A binder for this site on a rhodanese domain-containing protein from wheat (Triticum aestivum) has to meet several kinds of chemistry at once. A helical stretch presents nonpolar side chains interspersed with glutamines, while charged groups and exposed backbone lie around it. Covering the nonpolar surface also displaces water from its polar neighbours, which then need new partners.

The target's sequence is: MASAGKEEQVSATPTVDAGQARALLSSGGGGHAYLDVRLPVDFDKDHAAGAVNVPYYLAVTPQGKEKNPKFLEEVGARYGKEQHLVVACRTGVRSKLATADLVNAGYKNARSLQGGYVAFLQSAAADQQPAPQ

The starting binder, a nanobody, is: EVQLVESGGGVVQPGGSLRLSCAASGSISGMLMTAWYRQAPGKQRELVAGILKSGFIHSADSVKGRFTISRVNAKDTVYLQMNSLRPEDTALYYCYMVSLRGREYKVYWGQGTLVTVSS

This is the structural model for those sequences.
């Protein structure tokens, strides 16, 4: 019998691809929210339309990563546990960790954005090719 | 409405260099991402390199160390410096940009510039 450990639970963390995330976020009903877990300095430079920032790490340096000890508290101040969340960082690694923490805390509708903000912006390229004028 | 015009393509020997330019007809300072894609005959279009508005650069593994993307907002131009060119770099190279207007993402493509690497 295989048992799920923490690392197996993180690798099984729910994900959503960038094209699907764009569709869900643009559906107009307001049922999905983009939760940006990047550092505030990166968020302040640019971010997805309507995104809310709650950083998963407070600092990321060559010496290590300083986890935000208030991450769950700060998300809970913004959203109820039933909220559909597209959880995103720059490239998808950090947000998978953040999503695992959220799911374990009862956010059943949280999903990590595959490829992060970069893939999200690239997803529009698939919708249009160079067109004849 | 922003139009993108690529230039700098051509025929070059393996090991050579080319510099591609993408001139925009309007301001690029607000573009969330500016990038180069390429499409070789019979293959799918692929990302070569991109720069986010924040300055974060990302590129395909196949071009890392050889290609350098740069974005010069003051000139409304994006460049791709291509060094150590290989025959497999032969492709039509497209400039790509994406902006946000209100809640709508606007996508811009150039018409492409051909790069041929042959001995």
């Amino acid at each position: 019998m295989a048992s799920a450990g923490k690392e197996e639970q993180v690798s099984a963390t729910p994900t959503v691809d960038a094209g699907q995330a764009r569709a869900l976020l643009s559906s107009g009903g307001g049922g999905h929210a983009y939760l940006d877990v990047r550092l505030p300095v990166d968020f302040d430079k640019d971010h997805a339309a309507g995104a809310v920032n709650v950083p998963y790490y407070l600092a990321v340096t060559p010496q290590g990563k300083e986890k935000n000890p208030k991450f769950l508290e700060e998300v809970g101040a913004r959203y109820g546990k039933e909220q559909h969340l597209v959880v995103a960082c720059r490239t998808g690694v950090r947000s998978k960790l953040a999503t695992a923490d959220l799911v374990n805390a009862g956010y059943k509708n949280a999903r990590s954005l595959q490829g992060g903000y970069v893939a999200f912006l690239q997803s529009a390229a698939a919708d249009q090719q160079p067109a004849p004028q | 409405e922003v139009q993108l015009v690529e230039s700098g393509g051509g025929v070059v020997q393996p090991g050579g260099s080319l510099r591609l330019s993408c001139a925009a007809s309007g301001s690029i300072s607000g573009m969330l991402m500016t990038a180069w894609y390429r499409q070789a005959p019979g293959k799918q279009r692929e990302l070569v390199a991109g720069i986010l508005k924040s300055g974060f650069i990302h590129s395909a593994d196949s071009v890392k160390g050889r290609f350098t993307i740069s974005r010069v907002n003051a000139k409304d131009t994006v460049y791709l410096q291509m060094n150590s060119l290989r025959p497999e770099d032969t492709a039509l190279y497209y400039c790509y940009m994406v902006s946000l207007r209100g809640r709508e993402y606007k996508v811009y493509w150039g018409q492409g510039t051909l790069v041929t690497v042959s001995s």

All structures and outcomes here are computed predictions, and none has been measured in an experiment. Residues are numbered sequentially along each chain, not by an antibody convention.

In the starting model, the binder's CDR1 residues Leu32 and Met33 lie against target Leu121. CDR2 reaches target Lys45, Asp46, Arg90, Tyr117 and Val118, while CDR3 and the framework cover target Ala49 and much of the stretch from Phe120 to Pro130. Each mutant carries substitutions in the binder and is compared with the baseline, the best design so far.

Phe56Gly with Leu100Gln makes predicted affinity fall sharply. In CDR2, the ring of Phe56 rests against target Arg90 and Val118, whereas glycine only grazes Arg90. In CDR3, Gln100 keeps just a trace of the leucine's contact with target Ala49. A new hydrogen bond from the backbone of binder Ile57 to Arg90 apparently cannot repay the lost nonpolar contact.

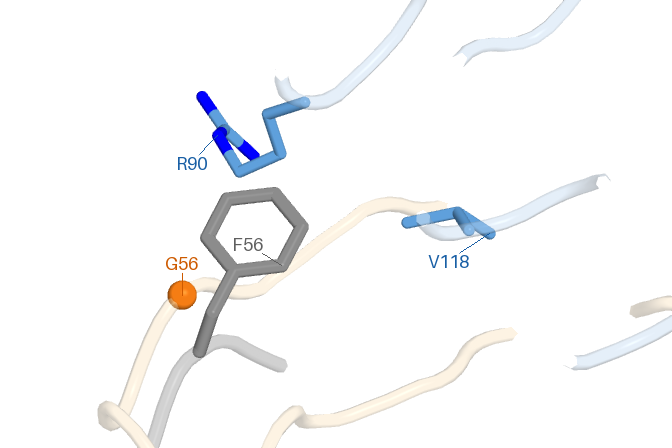
Phe56Gly beside target Arg90 and Val118, with the old side chain gray, the new one orange and target residues blue. These views use one predicted model apiece and draw its polar contacts as dashes; only those that persist from model to model count as bonds in the text.

When Phe56Gly is paired with Val107Asp, computed binding goes far down. The ring is lost again, and CDR3 trades a valine seated against target Ala124 and Gln128 for a carboxylate that scarcely meets them. The Ile57 bond reappears and binder Tyr37 gains one to target Gln122, suggesting that these polar contacts are poor compensation for close packing.

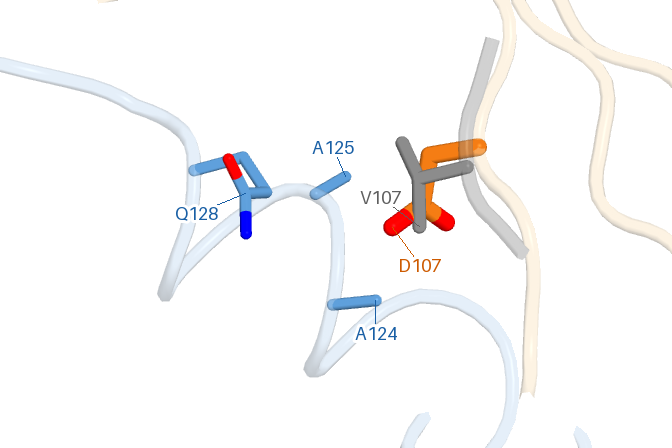
Val107Asp with target Ala124, Ala125 and Gln128.

Leu32Ser and Phe56Leu together are predicted to impair binding greatly. Ser32 retains contact with target Leu121 and adds a hydrogen bond to target Asp46, but offers less nonpolar surface. Leu56 reaches target Arg90 without reaching Val118, so hydrophobicity alone may not suffice at that position.

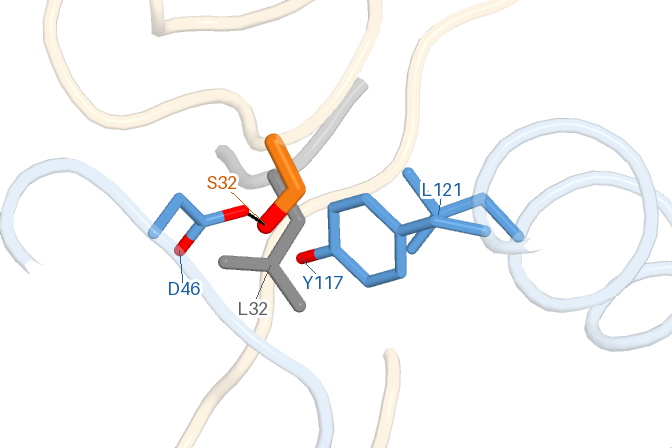
Leu32Ser among target Asp46, Tyr117 and Leu121.

With Lys53Ser and Tyr105Glu, predicted affinity falls steeply. In CDR2, Ser53 hydrogen-bonds to target Asp46, which the lysine lay against, and binder His58 gains a bond to target Gln122. The likelier cost is in CDR3, where Tyr105 both contacts target Phe120 and hydrogen-bonds to the backbone of target Ala49. Glutamate exchanges these for a salt bridge with target Arg22.

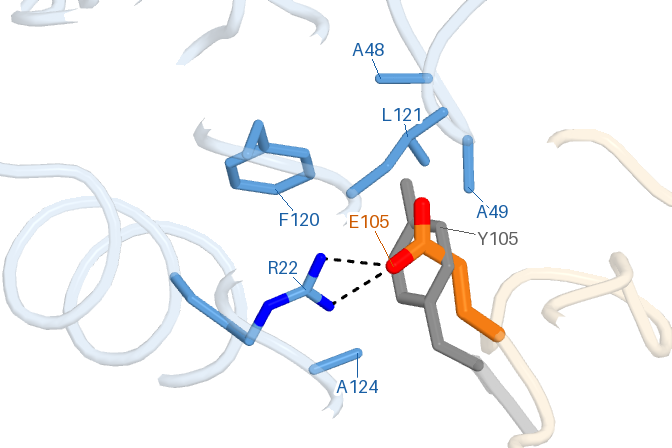
Tyr105Glu with target Arg22, Ala49 and Phe120.

The mutant carrying His58Met and Tyr105Val shows a large drop in computed binding. Methionine preserves the histidine's CDR2 contact with target Val118. Val105 touches target Arg22 in place of Ala49 and Phe120, and its lack of both ring and hydroxyl plausibly accounts for much of the loss.

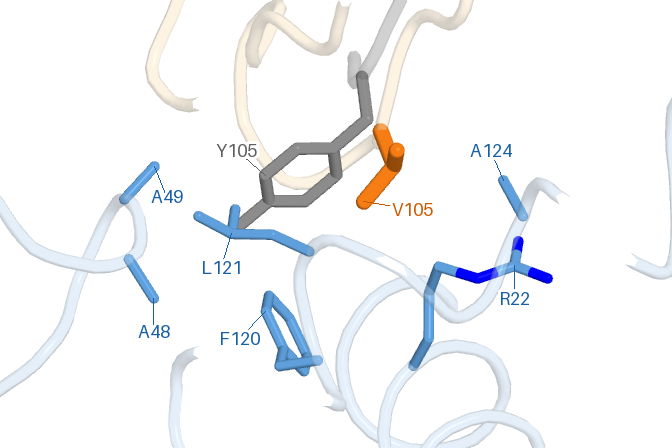
Tyr105Val near target Arg22, Ala49 and Phe120.

Lys53Gln plus Phe56Met is predicted to weaken binding severely. Gln53 stays against target Asp46 but has no positive charge to complement it. Met56, like leucine, keeps target Arg90 and loses Val118, which suggests that a broad, flat ring spans the pair better than an aliphatic chain.

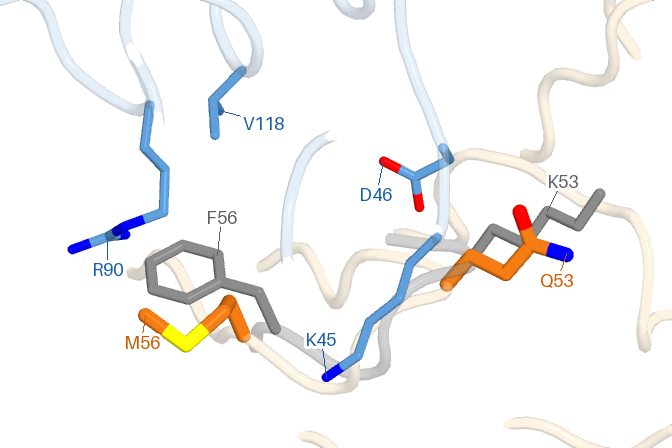
Phe56Met and Lys53Gln with target Lys45, Asp46, Arg90 and Val118.

Computed binding goes down with Ser54Asp and Tyr96His. In CDR2, Ser54 lies against target Lys45; aspartate instead forms a salt bridge with target Arg90 but comes close to target Asp42, where repulsion may offset the gain. In CDR3, His96 still touches target Ala125 but lacks the tyrosine's hydrogen bonds to the backbone of Leu121 and Ala125. Binder Val98 also parts from Leu121. Which change matters most is unresolved.

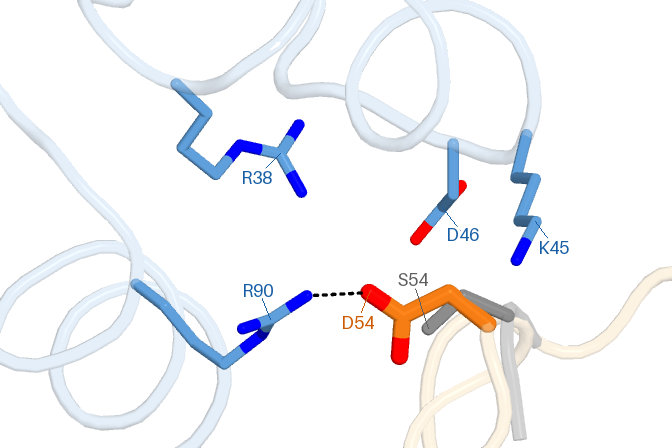
Ser54Asp among target Arg38, Lys45, Asp46 and Arg90.

Combining Leu52Gly with Lys53Ile lowers predicted affinity greatly. Leu52 in CDR2 meets the ring of target Tyr117, whereas glycine makes no lasting contact and may loosen the loop. Ile53 places an uncharged, nonpolar group against target Asp46, and binder Val98 loses target Leu121. Either substitution could be costly.

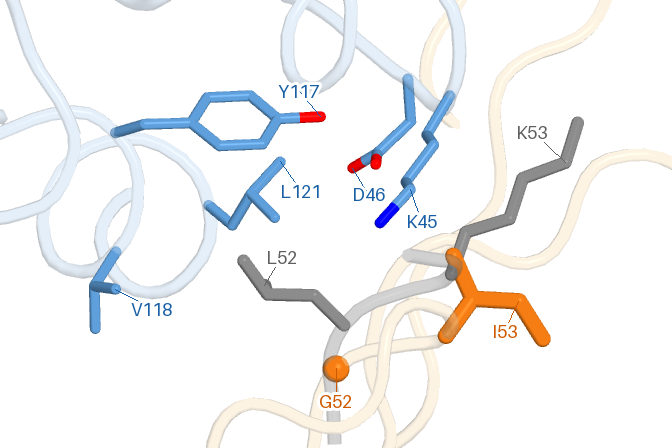
Leu52Gly and Lys53Ile with target Asp46, Tyr117 and their neighbours.

For Leu32Pro with Leu52Trp, computed binding goes down sharply. The two leucines originally meet target Leu121 and Tyr117, respectively. Proline restricts the backbone and tryptophan demands more room, but the mutant cannot be placed reliably on the target, so contacts offer no explanation.

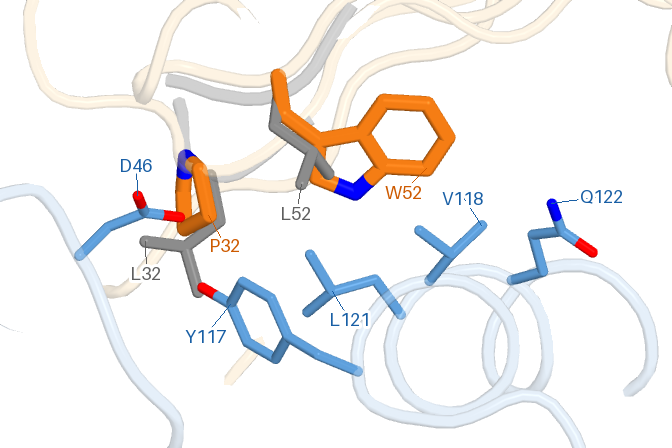
Leu52Trp and Leu32Pro overlaid on the baseline's pose, near target Tyr117 and Leu121.

Lys53Arg and Leu100Ser are predicted to impair binding. Arginine conserves both the positive charge and the contact with target Asp46, and binder His58 gains a hydrogen bond to target Gln122. The small, polar Ser100 no longer holds against target Ala49, making it the more likely source of the decline.

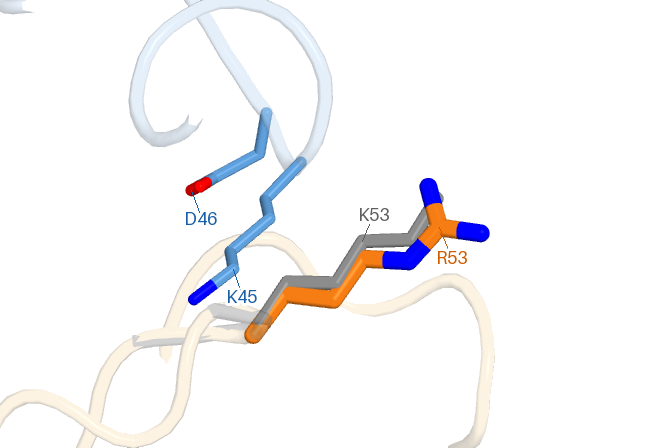
Lys53Arg beside target Lys45 and Asp46.

Predicted affinity falls a long way with Tyr96Glu and Val98Tyr. In the baseline, these CDR3 positions face target Leu121 and Ala125. A charge and a bulky ring might both sit poorly against that nonpolar surface, although the modelled arrangement is too uncertain to show it.

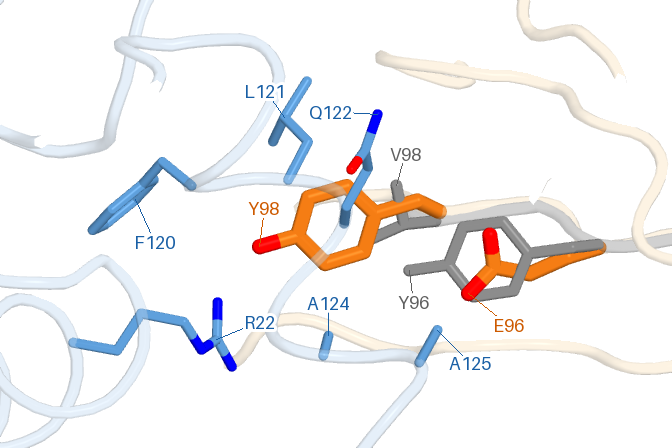
Val98Tyr and Tyr96Glu superimposed on the baseline's pose, near target Leu121 and Ala125.

Phe56Met together with Tyr105Phe sends computed binding far down. Met56 again misses target Val118. Phe105 contacts target Arg22, Phe120, Leu121 and Ala124 but has no hydroxyl for the Ala49 backbone. Neither this wider contact nor a new backbone hydrogen bond from binder Gln111 to target Gln133 appears to cover the losses.

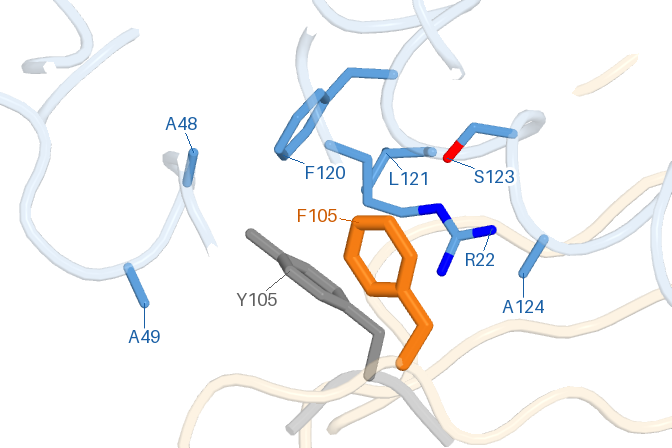
Tyr105Phe with target Arg22, Ala49, Phe120, Leu121 and Ala124.

With Ser54Gly and Phe56Tyr, predicted affinity rises. Tyr56 keeps an aromatic ring against target Arg90 and Val118 and extends to target Thr91, its hydroxyl plausibly suiting this polar loop. Gly54 only brushes target Lys45 and Asp46, but may let CDR2 turn more easily. Their contributions cannot be separated, and both are carried into the new baseline.

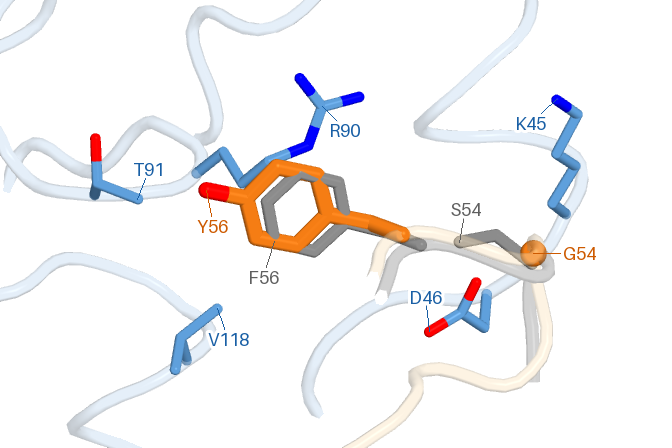
Phe56Tyr and Ser54Gly with target Lys45, Asp46, Arg90, Thr91 and Val118.

Against this baseline, His58Tyr with Tyr105Phe is predicted to impair binding greatly. Tyr58 keeps target Val118 but loses the histidine's hydrogen bond to Gln122, and binder Leu52 loses its contact with Val118. Phe105 once more gains nonpolar contacts while giving up target Ala49. Its recurrence in a much weaker predicted binder points to the hydroxyl of Tyr105, without isolating it.

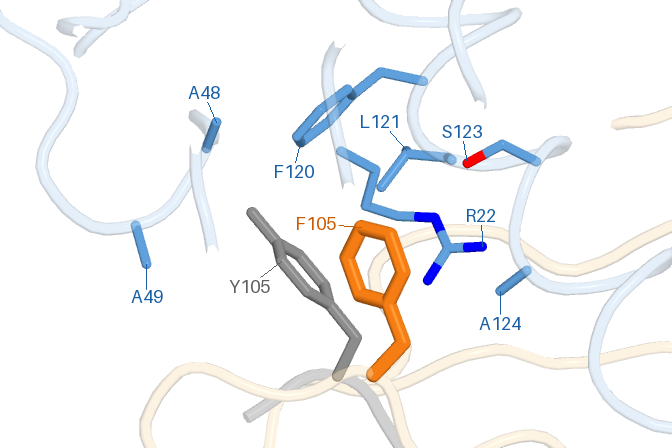
Tyr105Phe amid target Arg22, Ala49, Phe120 and Leu121.

Met33Arg and Gly54Glu bring a steep fall in predicted affinity. Arginine puts a charge where methionine lay against target Leu121 and Gln122, and glutamate introduces an acid where aspartate earlier approached target Asp42. Either could be unfavourable, but no dependable model of the complex emerges to test this.

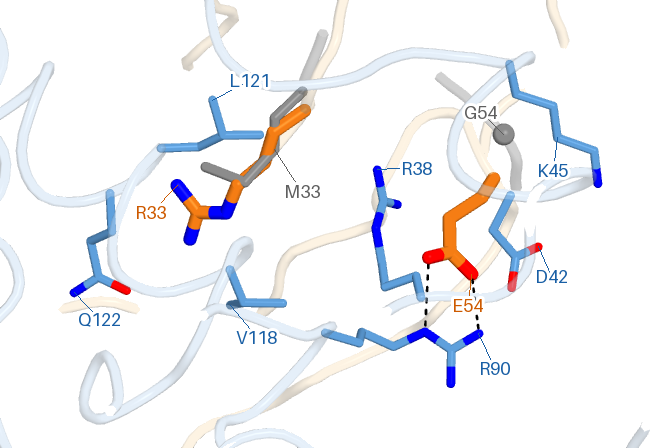
Gly54Glu and Met33Arg laid onto the baseline's pose, with target Asp42, Lys45, Leu121 and Gln122.

Computed binding drops heavily with Arg103Lys and Tyr105Asp. At CDR3 position 103, either basic residue only skims target Ala49. Asp105, like glutamate before it, pairs with target Arg22 and abandons Ala49 and Phe120, so the salt bridge again seems a poor exchange for tyrosine.

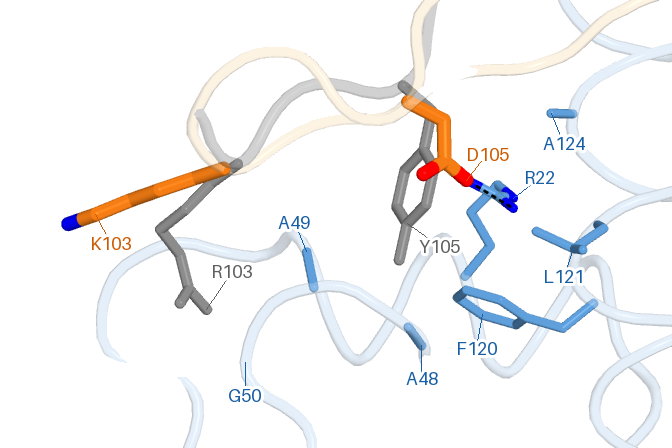
Tyr105Asp and Arg103Lys near target Arg22, Ala49 and Phe120.

His58Phe and Tyr96Met together are predicted to improve binding. Phe58 stays against target Val118 and Met96 against target Ala125, each a nonpolar match. The old side chains' hydrogen bonds disappear, as does the contact of binder Val98 with target Leu121, so none of these seems essential. Meanwhile the backbones of binder Tyr105 and Val107 gain hydrogen bonds to target Gln128, and framework Arg45 settles against target Gln129. The benefit may come partly from this adjustment, and both substitutions are kept.

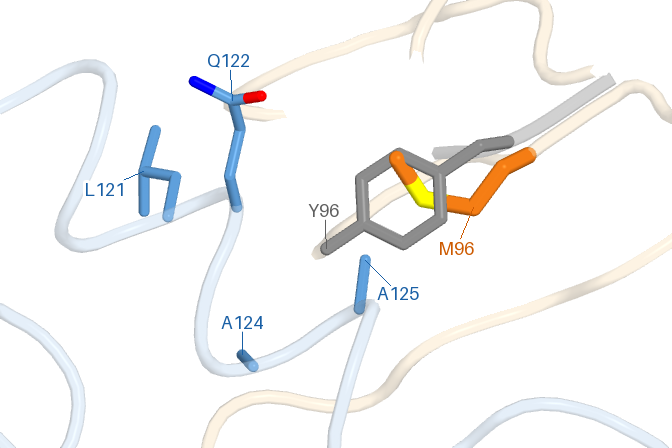
Tyr96Met with target Leu121, Gln122, Ala124 and Ala125.

The best design overall carries Ser54Gly, Phe56Tyr, His58Phe and Tyr96Met, with a confidently modelled interface and higher predicted affinity than the start. Its sequence is: EVQLVESGGGVVQPGGSLRLSCAASGSISGMLMTAWYRQAPGKQRELVAGILKGGYIFSADSVKGRFTISRVNAKDTVYLQMNSLRPEDTALYYCMMVSLRGREYKVYWGQGTLVTVSS

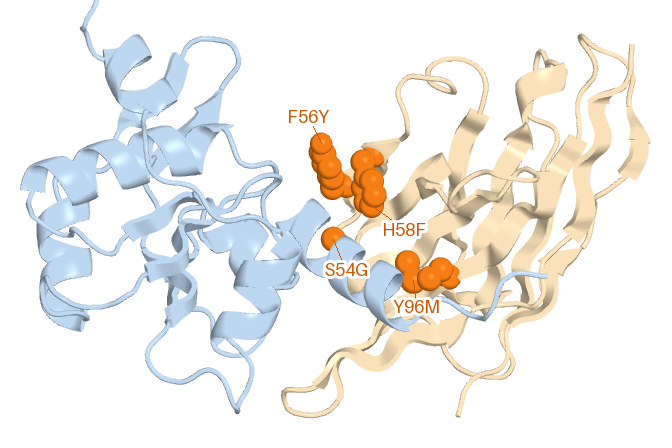
The whole final complex, with the target pale blue, the binder pale orange and side chains that differ from the start as orange spheres.

For this target, the predictions favor an aromatic ring at binder position 56, spanning target Arg90 and Val118, and a tyrosine at 105, joining target Phe120 to the backbone of Ala49. Nonpolar side chains carry much of the rest: binder Leu32 and Met33 on target Leu121, Leu52 on Tyr117, Leu100 on Ala49, and Val107 and Trp109 along the stretch from Ala124 to Pro130. Binder Lys53 remains beside target Asp46. Because the substitutions come in pairs, the preferences are best read in pairs too: glycine at 54 with tyrosine at 56, and phenylalanine at 58 with methionine at 96.

The predictions disfavor combinations that shrink the binder's nonpolar contact residues, remove the ring at 56 or the hydroxyl at 105, or place acids at 54, 96, 105 or 107. They favor continuous nonpolar cover of the helix, with hydrogen bonds at its edges that accompany that cover without replacing it.